User: The target is the TubC N-terminal docking domain-containing protein from Phycisphaerae, and the binder is a nanobody. Each chain is numbered sequentially as shown, not by an antibody scheme.
Target sequence: MNAVTPDTVEGLLAELDALCIQLHADGDRLCFRPHEAVTADLAARLKTHKAKLLVEVAKRAALDRRMAEQLAQLVPYLTPDGRTVWIHPGHRGWLERHGLL
Starting nanobody, the first reference: QVQLQESGGGLVQAGGSLRLSCAASGRTSGISIMGWFRQAPGKEREFVAAVVTSDGSTYNADSVKGRFTISRDNAKNTVSLQMNSLKPEDTAVYYCAAISWTWSSPRLDLYWGQGTQVTVSS
Every structure and every binding outcome discussed here is computed; nothing has been measured. Start with Tyr59Phe, in CDR2. How does that variant compare?

Advisor: It is predicted to be tolerated, with binding about level with the reference, which stays as it is. The binder's Tyr59 packs on the target's Ala68 and Glu69, and Phe59 keeps both contacts while also reaching Arg65. The mutation removes only a hydroxyl that forms no hydrogen bond to the target, which probably explains why so little changes.

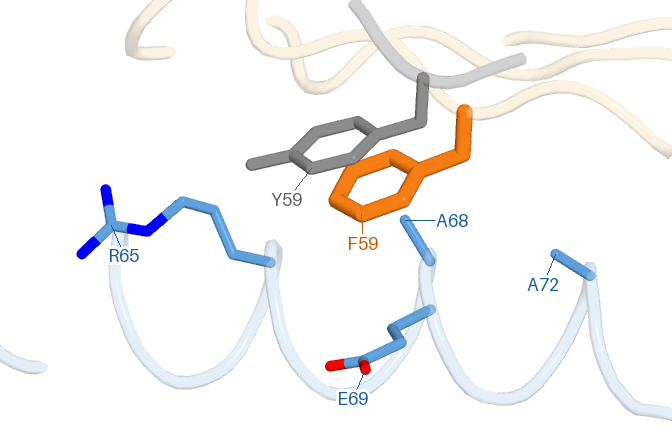
Tyr59Phe in close-up, with the old side chain in gray, the new one in orange and the target's Arg65, Ala68, Glu69 and Ala72 in blue. Each close-up shows one of several predicted models, with close polar atoms joined by dashes; some don't hold up in repeat predictions, and the text doesn't count them.

User: Next is Trp101Tyr, in CDR3. What does swapping one aromatic for another do?

Advisor: This variant is predicted to bind better, so it becomes the reference. Both side chains pack on the target's Arg60 and hydrogen-bond to Asp64, and the residue's backbone hydrogen bond to Arg60 survives. Tyr101 gives up Trp101's contact with Leu63 but packs on Asp64 and Met67. Tyrosine's smaller, polar-tipped ring may suit this mixed surface, though the contacts shift too modestly to settle the matter.

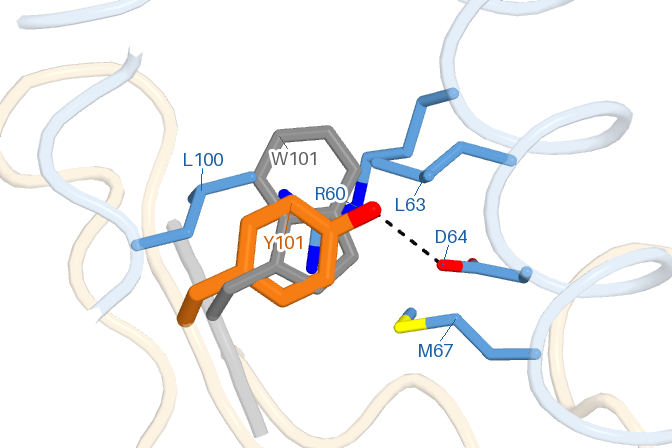
Trp101Tyr in close-up, with the target's Arg60, Leu63, Asp64, Met67 and Leu100.

User: Now two mutations together in CDR1: Thr28Val and Ser29Lys.

Advisor: The pair is predicted to be badly damaging, and the reference stands. Position 28 touches the target's Gln22 only lightly before and after. Ser29 packs on Cys20; Lys29 keeps that contact, adds packing on Asp17 and hydrogen-bonds to Asp17's backbone. Elsewhere, the binder's Gly30 loses its backbone hydrogen bond to Arg60. That loss may contribute, but the new contacts at Lys29 look favorable, so the size of the drop isn't explained. Nor can it be assigned to either mutation alone.

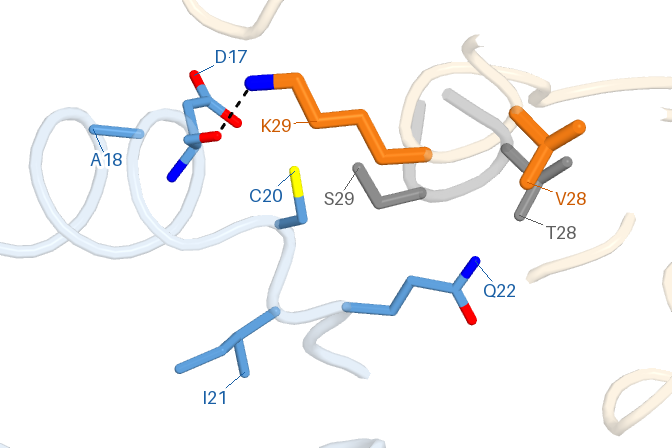
Thr28Val and Ser29Lys in close-up, with the target's Asp17, Ala18, Cys20, Ile21 and Gln22.

User: What about Ser54Tyr, a small CDR2 residue replaced by a large aromatic one?

Advisor: It comes out far behind in the prediction, and the reference is kept. Ser54 only grazes the target's His24 and Ala61, whereas Tyr54 packs on both and on Val57 too. More contact doesn't mean better binding here. One plausible inference is that so much added bulk is hard to fit at this spot, although the contacts don't show a clash.

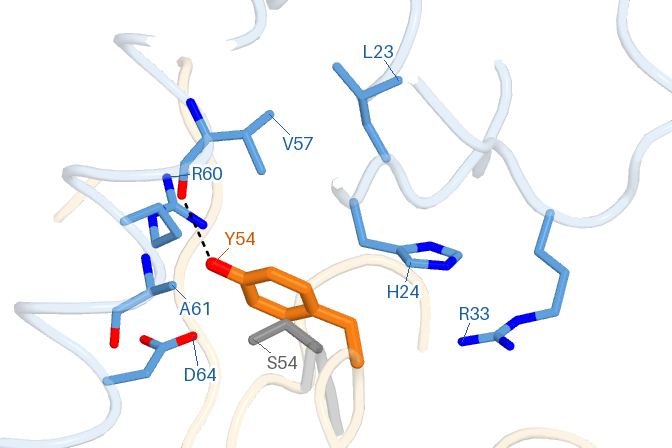
Ser54Tyr in close-up, with the target's Leu23, His24, Arg33, Val57, Arg60, Ala61 and Asp64.

User: Arg107Val moves to the far end of CDR3. Does trading charge for a small hydrophobic side chain change anything?

Advisor: It is predicted to diminish binding, so the reference doesn't change. In the reference, the binder's Arg107 has no lasting contact with the target, while Val107 brushes Val85, Leu95 and Leu100. Meanwhile Tyr101 stops packing on the target's Asp64. The mutation removes a long, charged side chain, and the light hydrophobic touches apparently don't make up for it, but the contacts don't show what Arg107 contributes.

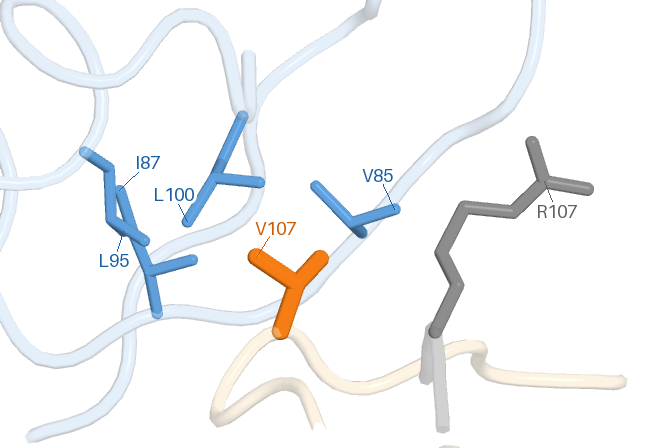
Arg107Val, with the old binder laid onto the new pose, beside the target's Val85, Ile87, Leu95 and Leu100.

User: Another CDR1 pair: Arg27Lys with Gly30Ala.

Advisor: Together they are predicted to make next to no difference, and the reference stays. Arg27's side chain hydrogen-bonds to the backbone of the target's Asp17; Lys27 packs on Cys20 instead. Gly30 gives a backbone hydrogen bond to Arg60, which Ala30 loses, keeping just a light touch. Since both bonds disappear at so little predicted cost, neither seems essential in this setting. Positive charge is retained at position 27, which may help the pair to be tolerated.

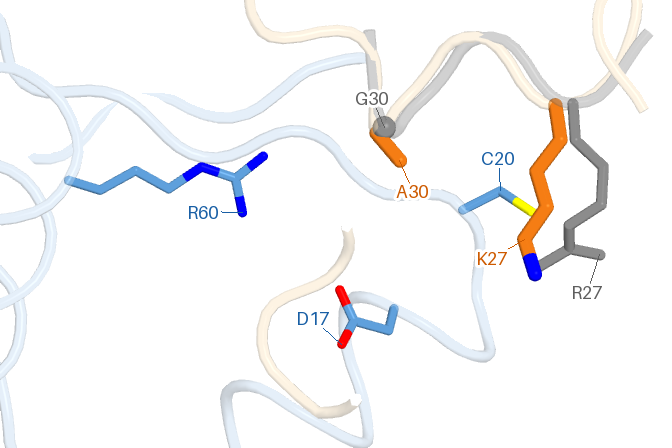
Arg27Lys and Gly30Ala in close-up, with the target's Asp17, Cys20 and Arg60.

User: Back to position 107, this time with Arg107Ile. Does a larger hydrophobic side chain behave differently from valine?

Advisor: No, this variant is also predicted to bind worse, and the reference holds. Ile107 does pack on the target's Leu100, a firmer contact than valine's. As with valine, though, Tyr101 no longer packs on Asp64, and here Gly30's backbone hydrogen bond to Arg60 goes as well. Two hydrophobic replacements now point the same way, which suggests that greasy contact is a poor substitute for arginine's charge and polarity at this position.

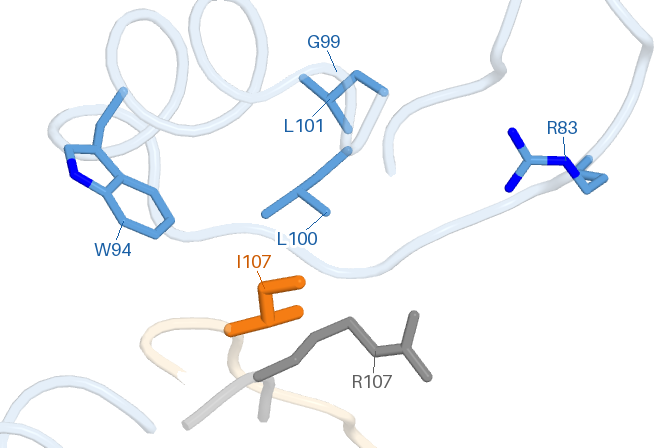
Arg107Ile in close-up, with the target's Arg83, Trp94, Gly99, Leu100 and Leu101.

User: Consider Ile33Met in CDR1, one hydrophobic residue for another.

Advisor: The prediction is much weaker binding, and the reference is retained. Ile33 packs on the target's Asp64, Met67 and Ala68, but Met33 keeps only Ala68. Nearby, Val52 no longer packs on Arg65, and Gly30's backbone hydrogen bond to Arg60 is lost; a new one from Thr102's backbone to Arg60 doesn't compensate. Methionine is equally hydrophobic in character but more flexible, so it probably fills this site less snugly than compact, branched isoleucine.

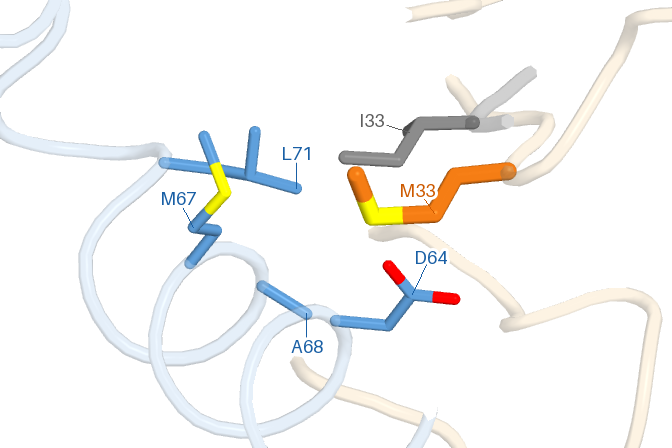
Ile33Met in close-up, with the target's Asp64, Met67, Ala68 and Leu71.

User: Leu110Phe puts an aromatic ring late in CDR3, near the target's Trp86. How does it fare?

Advisor: It is predicted to bind more weakly, so the reference carries on. Leu110 only skims Trp86, while Phe110 packs on Trp86, Leu74 and Val85. Against that, Gly30's backbone hydrogen bond to the target's Arg60 is lost across the interface. The bulkier ring may gain its local contacts by disturbing the fit elsewhere, but that is an inference, and the local contacts alone would suggest the opposite result.

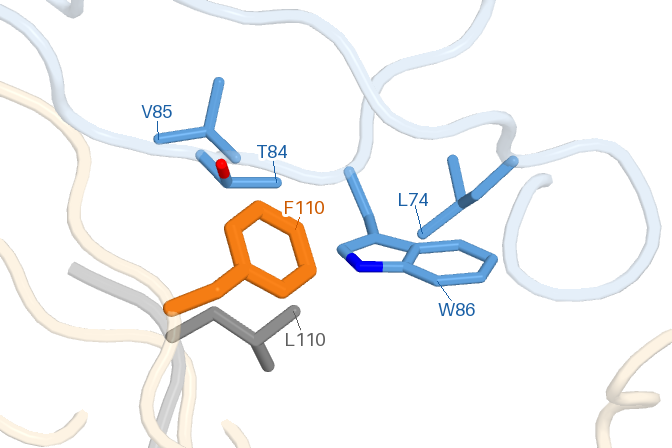
Leu110Phe in close-up, with the target's Leu74, Thr84, Val85 and Trp86.

User: Position 29 again, now as the single mutation Ser29Tyr.

Advisor: This one is predicted to be advantageous, and it becomes the new reference, alongside Tyr101. Ser29 packs only on the target's Cys20. Tyr29 packs on Asp17, Cys20, Ile21 and Gln22, and its side chain hydrogen-bonds to Asp17 and to the backbone of Ile21. Its own backbone also bonds to Gln22. A tyrosine can combine broad aromatic packing with a polar hydroxyl, which plausibly suits a patch where a helix residue, Asp17, sits beside a loop.

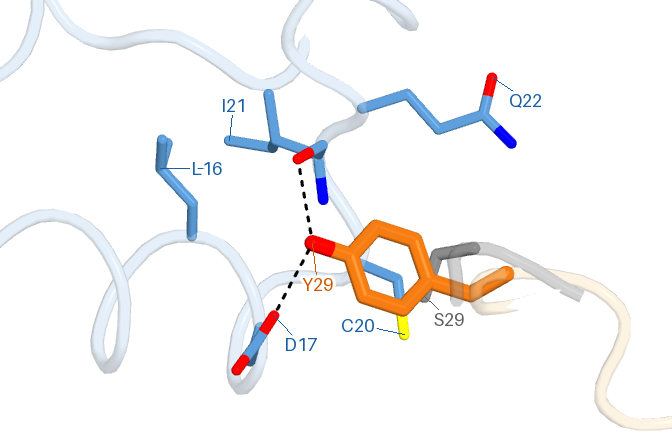
Ser29Tyr in close-up, with the target's Leu16, Asp17, Cys20, Ile21 and Gln22.

User: Next, a pair spanning two loops: Val52His in CDR2 and Thr102Gln in CDR3.

Advisor: The pair is predicted to be heavily damaging, and the reference is unchanged. In the reference, Val52 packs on the target's Asp64 and Arg65, and Thr102 packs on Asp17. For the variant, the model doesn't settle on a binding arrangement that can be trusted, so there are no new contacts to interpret. Replacing compact, nonpolar Val52 with a polar ring could be harmful, but the two mutations can't be separated.

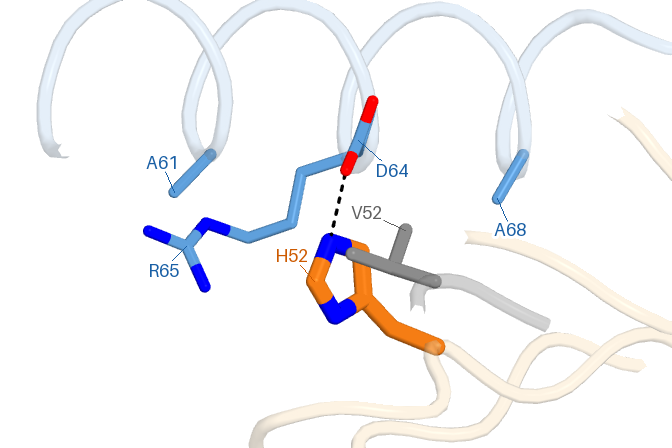
Val52His in close-up, with the target's Ala61, Asp64, Arg65 and Ala68.

User: And Ser100Gly with Thr102Leu, both in CDR3?

Advisor: Together they are predicted to boost binding, and both are carried forward in the reference. Position 100 has no lasting target contact before or after, and Leu102 packs on the target's Asp17 just as Thr102 does. The visible gain is elsewhere: the binder's Ser32 now hydrogen-bonds to Arg60 and Asp64. The pair may let the loops settle in a way that favors those bonds, but nothing isolates the share of either mutation.

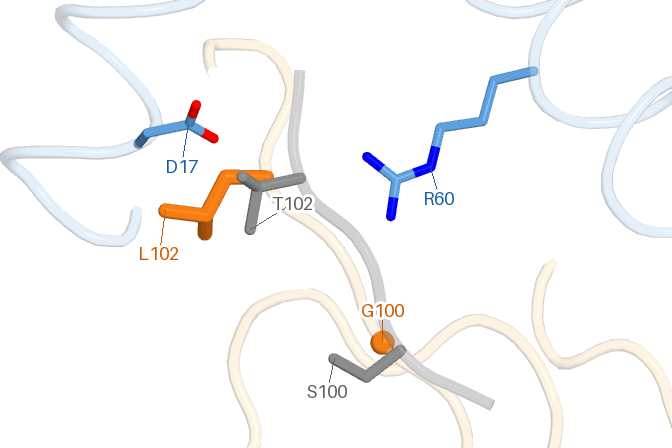
Ser100Gly and Thr102Leu in close-up, with the target's Asp17 and Arg60.

User: With that new reference, try Tyr101Trp together with Leu108Tyr.

Advisor: This variant is predicted to bind about as well as the reference, which stays in place. Trp101 keeps the backbone hydrogen bond to the target's Arg60 and the side-chain bond to Asp64, but no longer packs on Asp64 or Met67. Leu108 packs on Met67; Tyr108 does too, and adds hydrogen bonds to Asp64 and to the backbone of Leu63 and Asp64. Gains and losses may roughly cancel, though the pair doesn't show how each mutation behaves alone.

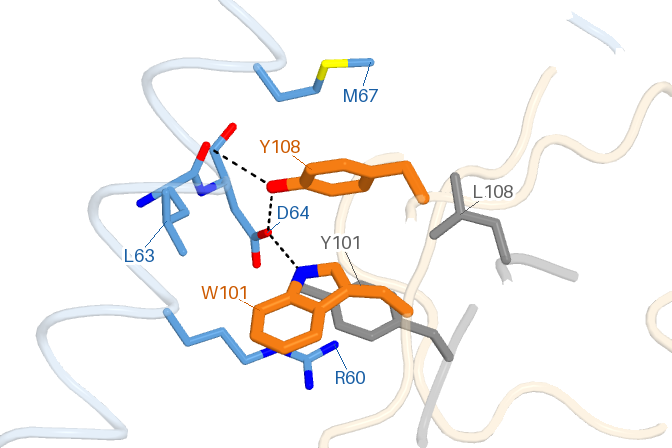
Tyr101Trp and Leu108Tyr in close-up, with the target's Arg60, Leu63, Asp64 and Met67.

User: Then take Tyr101Trp by itself.

Advisor: Alone, it is predicted to be neutral, and the reference remains. Trp101 again keeps its hydrogen bonds to the target's Arg60 and Asp64, and it swaps packing on Asp64 and Met67 for packing on Leu63. Tyrosine came out ahead of tryptophan in the original background, yet here they are level. The shared aromatic character and hydrogen bonds probably matter most, with the choice of ring depending on its surroundings.

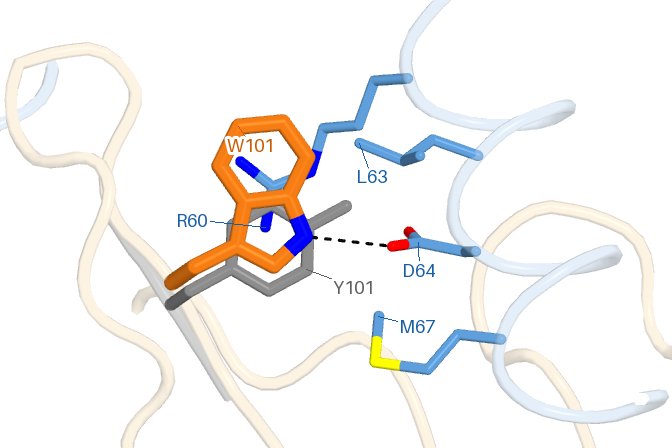
Tyr101Trp in close-up, with the target's Arg60, Leu63, Asp64 and Met67.

User: A CDR2 pair comes next: Ala50Lys and Tyr59Leu.

Advisor: It comes out far behind in the prediction, so the reference is kept. Ala50 lightly touches the target's Ala68, while Tyr59 packs on Arg65, Ala68 and Glu69. The variant yields no dependable binding arrangement, so its contacts can't be compared. A long, charged lysine is an unlikely match for the small, nonpolar Ala68, and leucine gives up the aromatic ring at 59. Either change could be to blame.

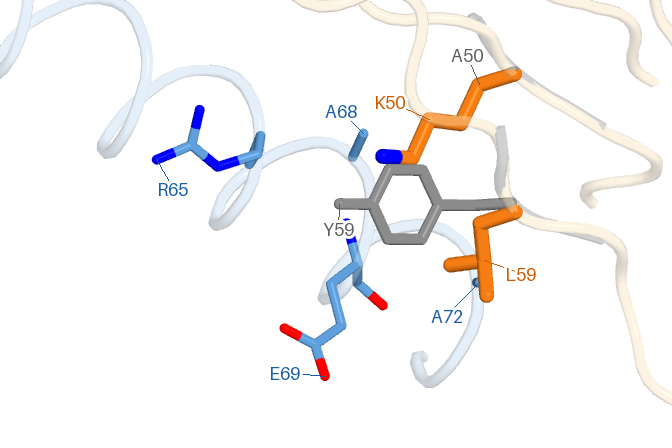
Ala50Lys and Tyr59Leu, with the variant laid onto the earlier design's pose, beside the target's Arg65, Ala68, Glu69 and Ala72.

User: Tyr29Leu keeps a sizeable side chain in CDR1 but removes the ring and hydroxyl. What follows?

Advisor: It is predicted to diminish binding, and Tyr29 stays in the reference. Leu29 still packs on the target's Asp17 and Cys20, and trades Ile21 for Gln22, but it cannot make the side-chain hydrogen bond to Asp17. Hydrophobic bulk alone therefore seems insufficient here, and tyrosine's polar group is the likeliest difference, although the lost aromatic ring could matter as well.

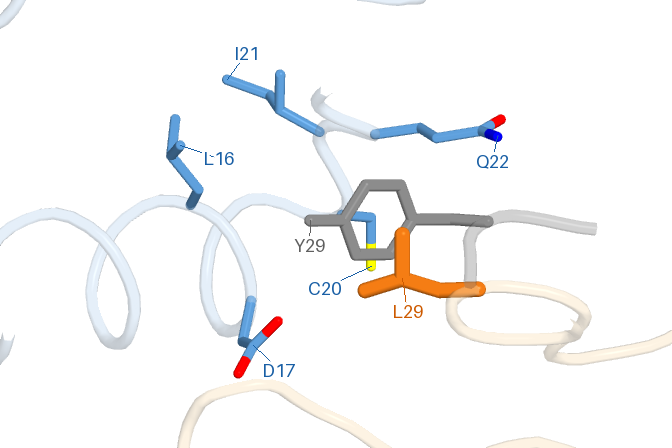
Tyr29Leu in close-up, with the target's Leu16, Asp17, Cys20, Ile21 and Gln22.

User: Now Leu102Pro, in the middle of CDR3.

Advisor: The variant is predicted to bind far more weakly, leaving the reference as it was. Leu102 packs on the target's Asp17, whereas Pro102 merely grazes Arg60. The neighbors suffer too: Trp103 stops packing on Asp17, Ser104 stops packing on Ala14, and Gly30 loses its backbone hydrogen bond to Arg60. New packing on Leu71 and Trp86 by other binder residues doesn't rescue it. Proline's rigid backbone probably forces the loop out of its favored shape.

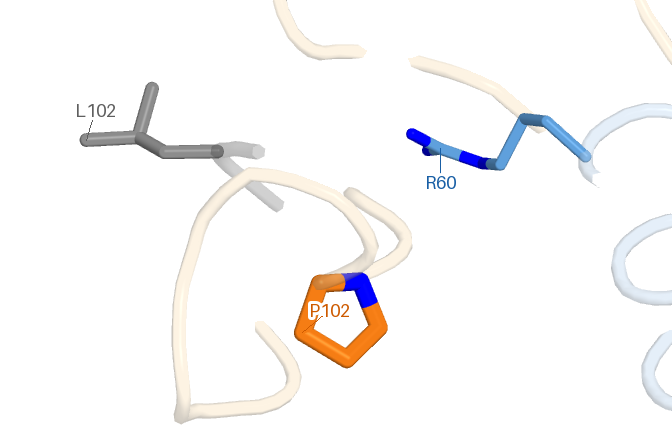
Leu102Pro, with the old binder laid onto the new pose, beside the target's Arg60.

User: Tyr101Trp returns, now paired with Gly56Asp in CDR2.

Advisor: There is no real predicted change, and the reference is retained. Neither Gly56 nor Asp56 makes a lasting contact with the target. Trp101 keeps its hydrogen bonds to Arg60 and Asp64 but packs only on Arg60. Ser32's bond to Arg60 and Ser57's packing on Arg65 are lost, apparently at little cost. That fits position 56 lying outside the main contact area, where an added charge has little to act on.

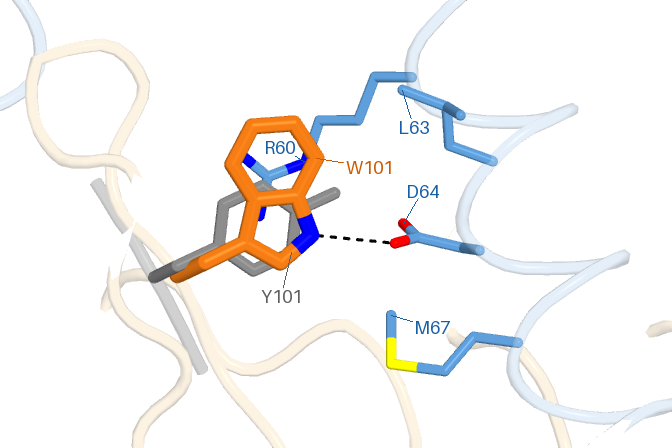
Tyr101Trp in close-up, from the variant that also carries Gly56Asp, with the target's Arg60, Leu63, Asp64 and Met67.

User: How about Ser104Asn in CDR3?

Advisor: It is predicted to bind worse, so Ser104 stays. Both residues pack on the target's Ala14 and keep a backbone hydrogen bond to Asp17. Ser104 also bonds to Asp17 through its side chain, and Asn104 doesn't, despite being polar. Ser32's hydrogen bond to Arg60 disappears too. The larger asparagine probably can't replace the compact hydroxyl in this tight setting.

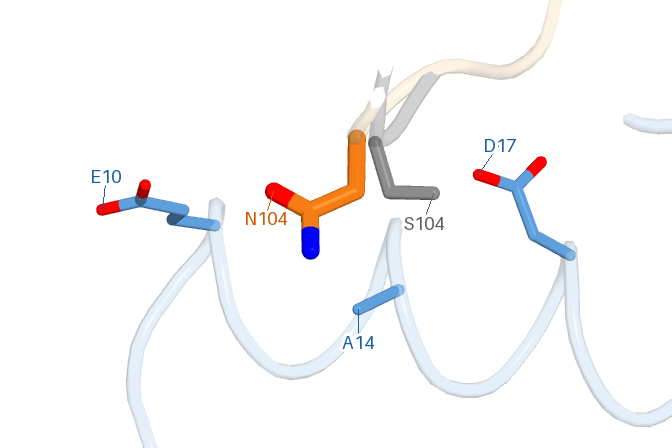
Ser104Asn in close-up, with the target's Glu10, Ala14 and Asp17.

User: Which design is best overall, then, and what does it carry?

Advisor: The best is the current reference, with Ser29Tyr, Ser100Gly, Trp101Tyr and Thr102Leu. It is predicted to bind far better than the starting nanobody, and its modelled interface is a confident one.
Final nanobody: QVQLQESGGGLVQAGGSLRLSCAASGRTYGISIMGWFRQAPGKEREFVAAVVTSDGSTYNADSVKGRFTISRDNAKNTVSLQMNSLKPEDTAVYYCAAIGYLWSSPRLDLYWGQGTQVTVSS

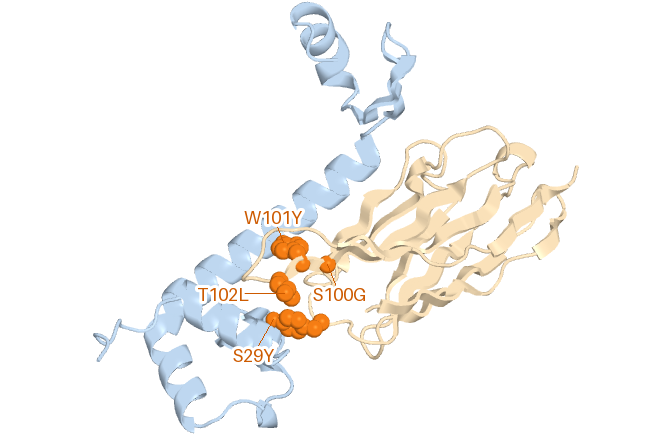
The whole final complex, with the target in pale blue, the binder in pale orange and the side chains that differ from the start as orange spheres.

User: So what does this target want from a binder?

Advisor: The predictions favor a binder that answers two neighboring features: the polar patch around the target's Asp17, and the helix running from Arg60 to Ala72, where charged and nonpolar residues mix.

At Asp17, they favor Tyr29, which packs and hydrogen-bonds at once; serine and leucine both come out behind, and lysine fails in a pair. Ser104 should stay small and keep its hydroxyl. Trp103 packs widely around Asp17, Val57 and Arg60, though no mutation tests it. Leu102 is favored over proline, but its advantage over threonine is seen only together with Ser100Gly.

Along the helix, position 101 wants an aromatic residue that can hydrogen-bond to Asp64. Tyrosine is the safer choice, and tryptophan matches it in the later background. Ile33 needs its compact, branched shape against Met67 and Ala68. Position 59 accepts tyrosine or phenylalanine, while leucine is tried only beside Ala50Lys, so its own effect is unknown. Asp55 forms a salt bridge with Arg65 and is sensibly kept, though it too is untested.

Some changes are best avoided: a bulky tyrosine at 54, phenylalanine at 110, and valine or isoleucine in place of Arg107. Several of these add contacts and still lose ground, so contact alone is a poor guide. In these predictions, side chains that match the local shape and polarity do better than those that simply cover more surface.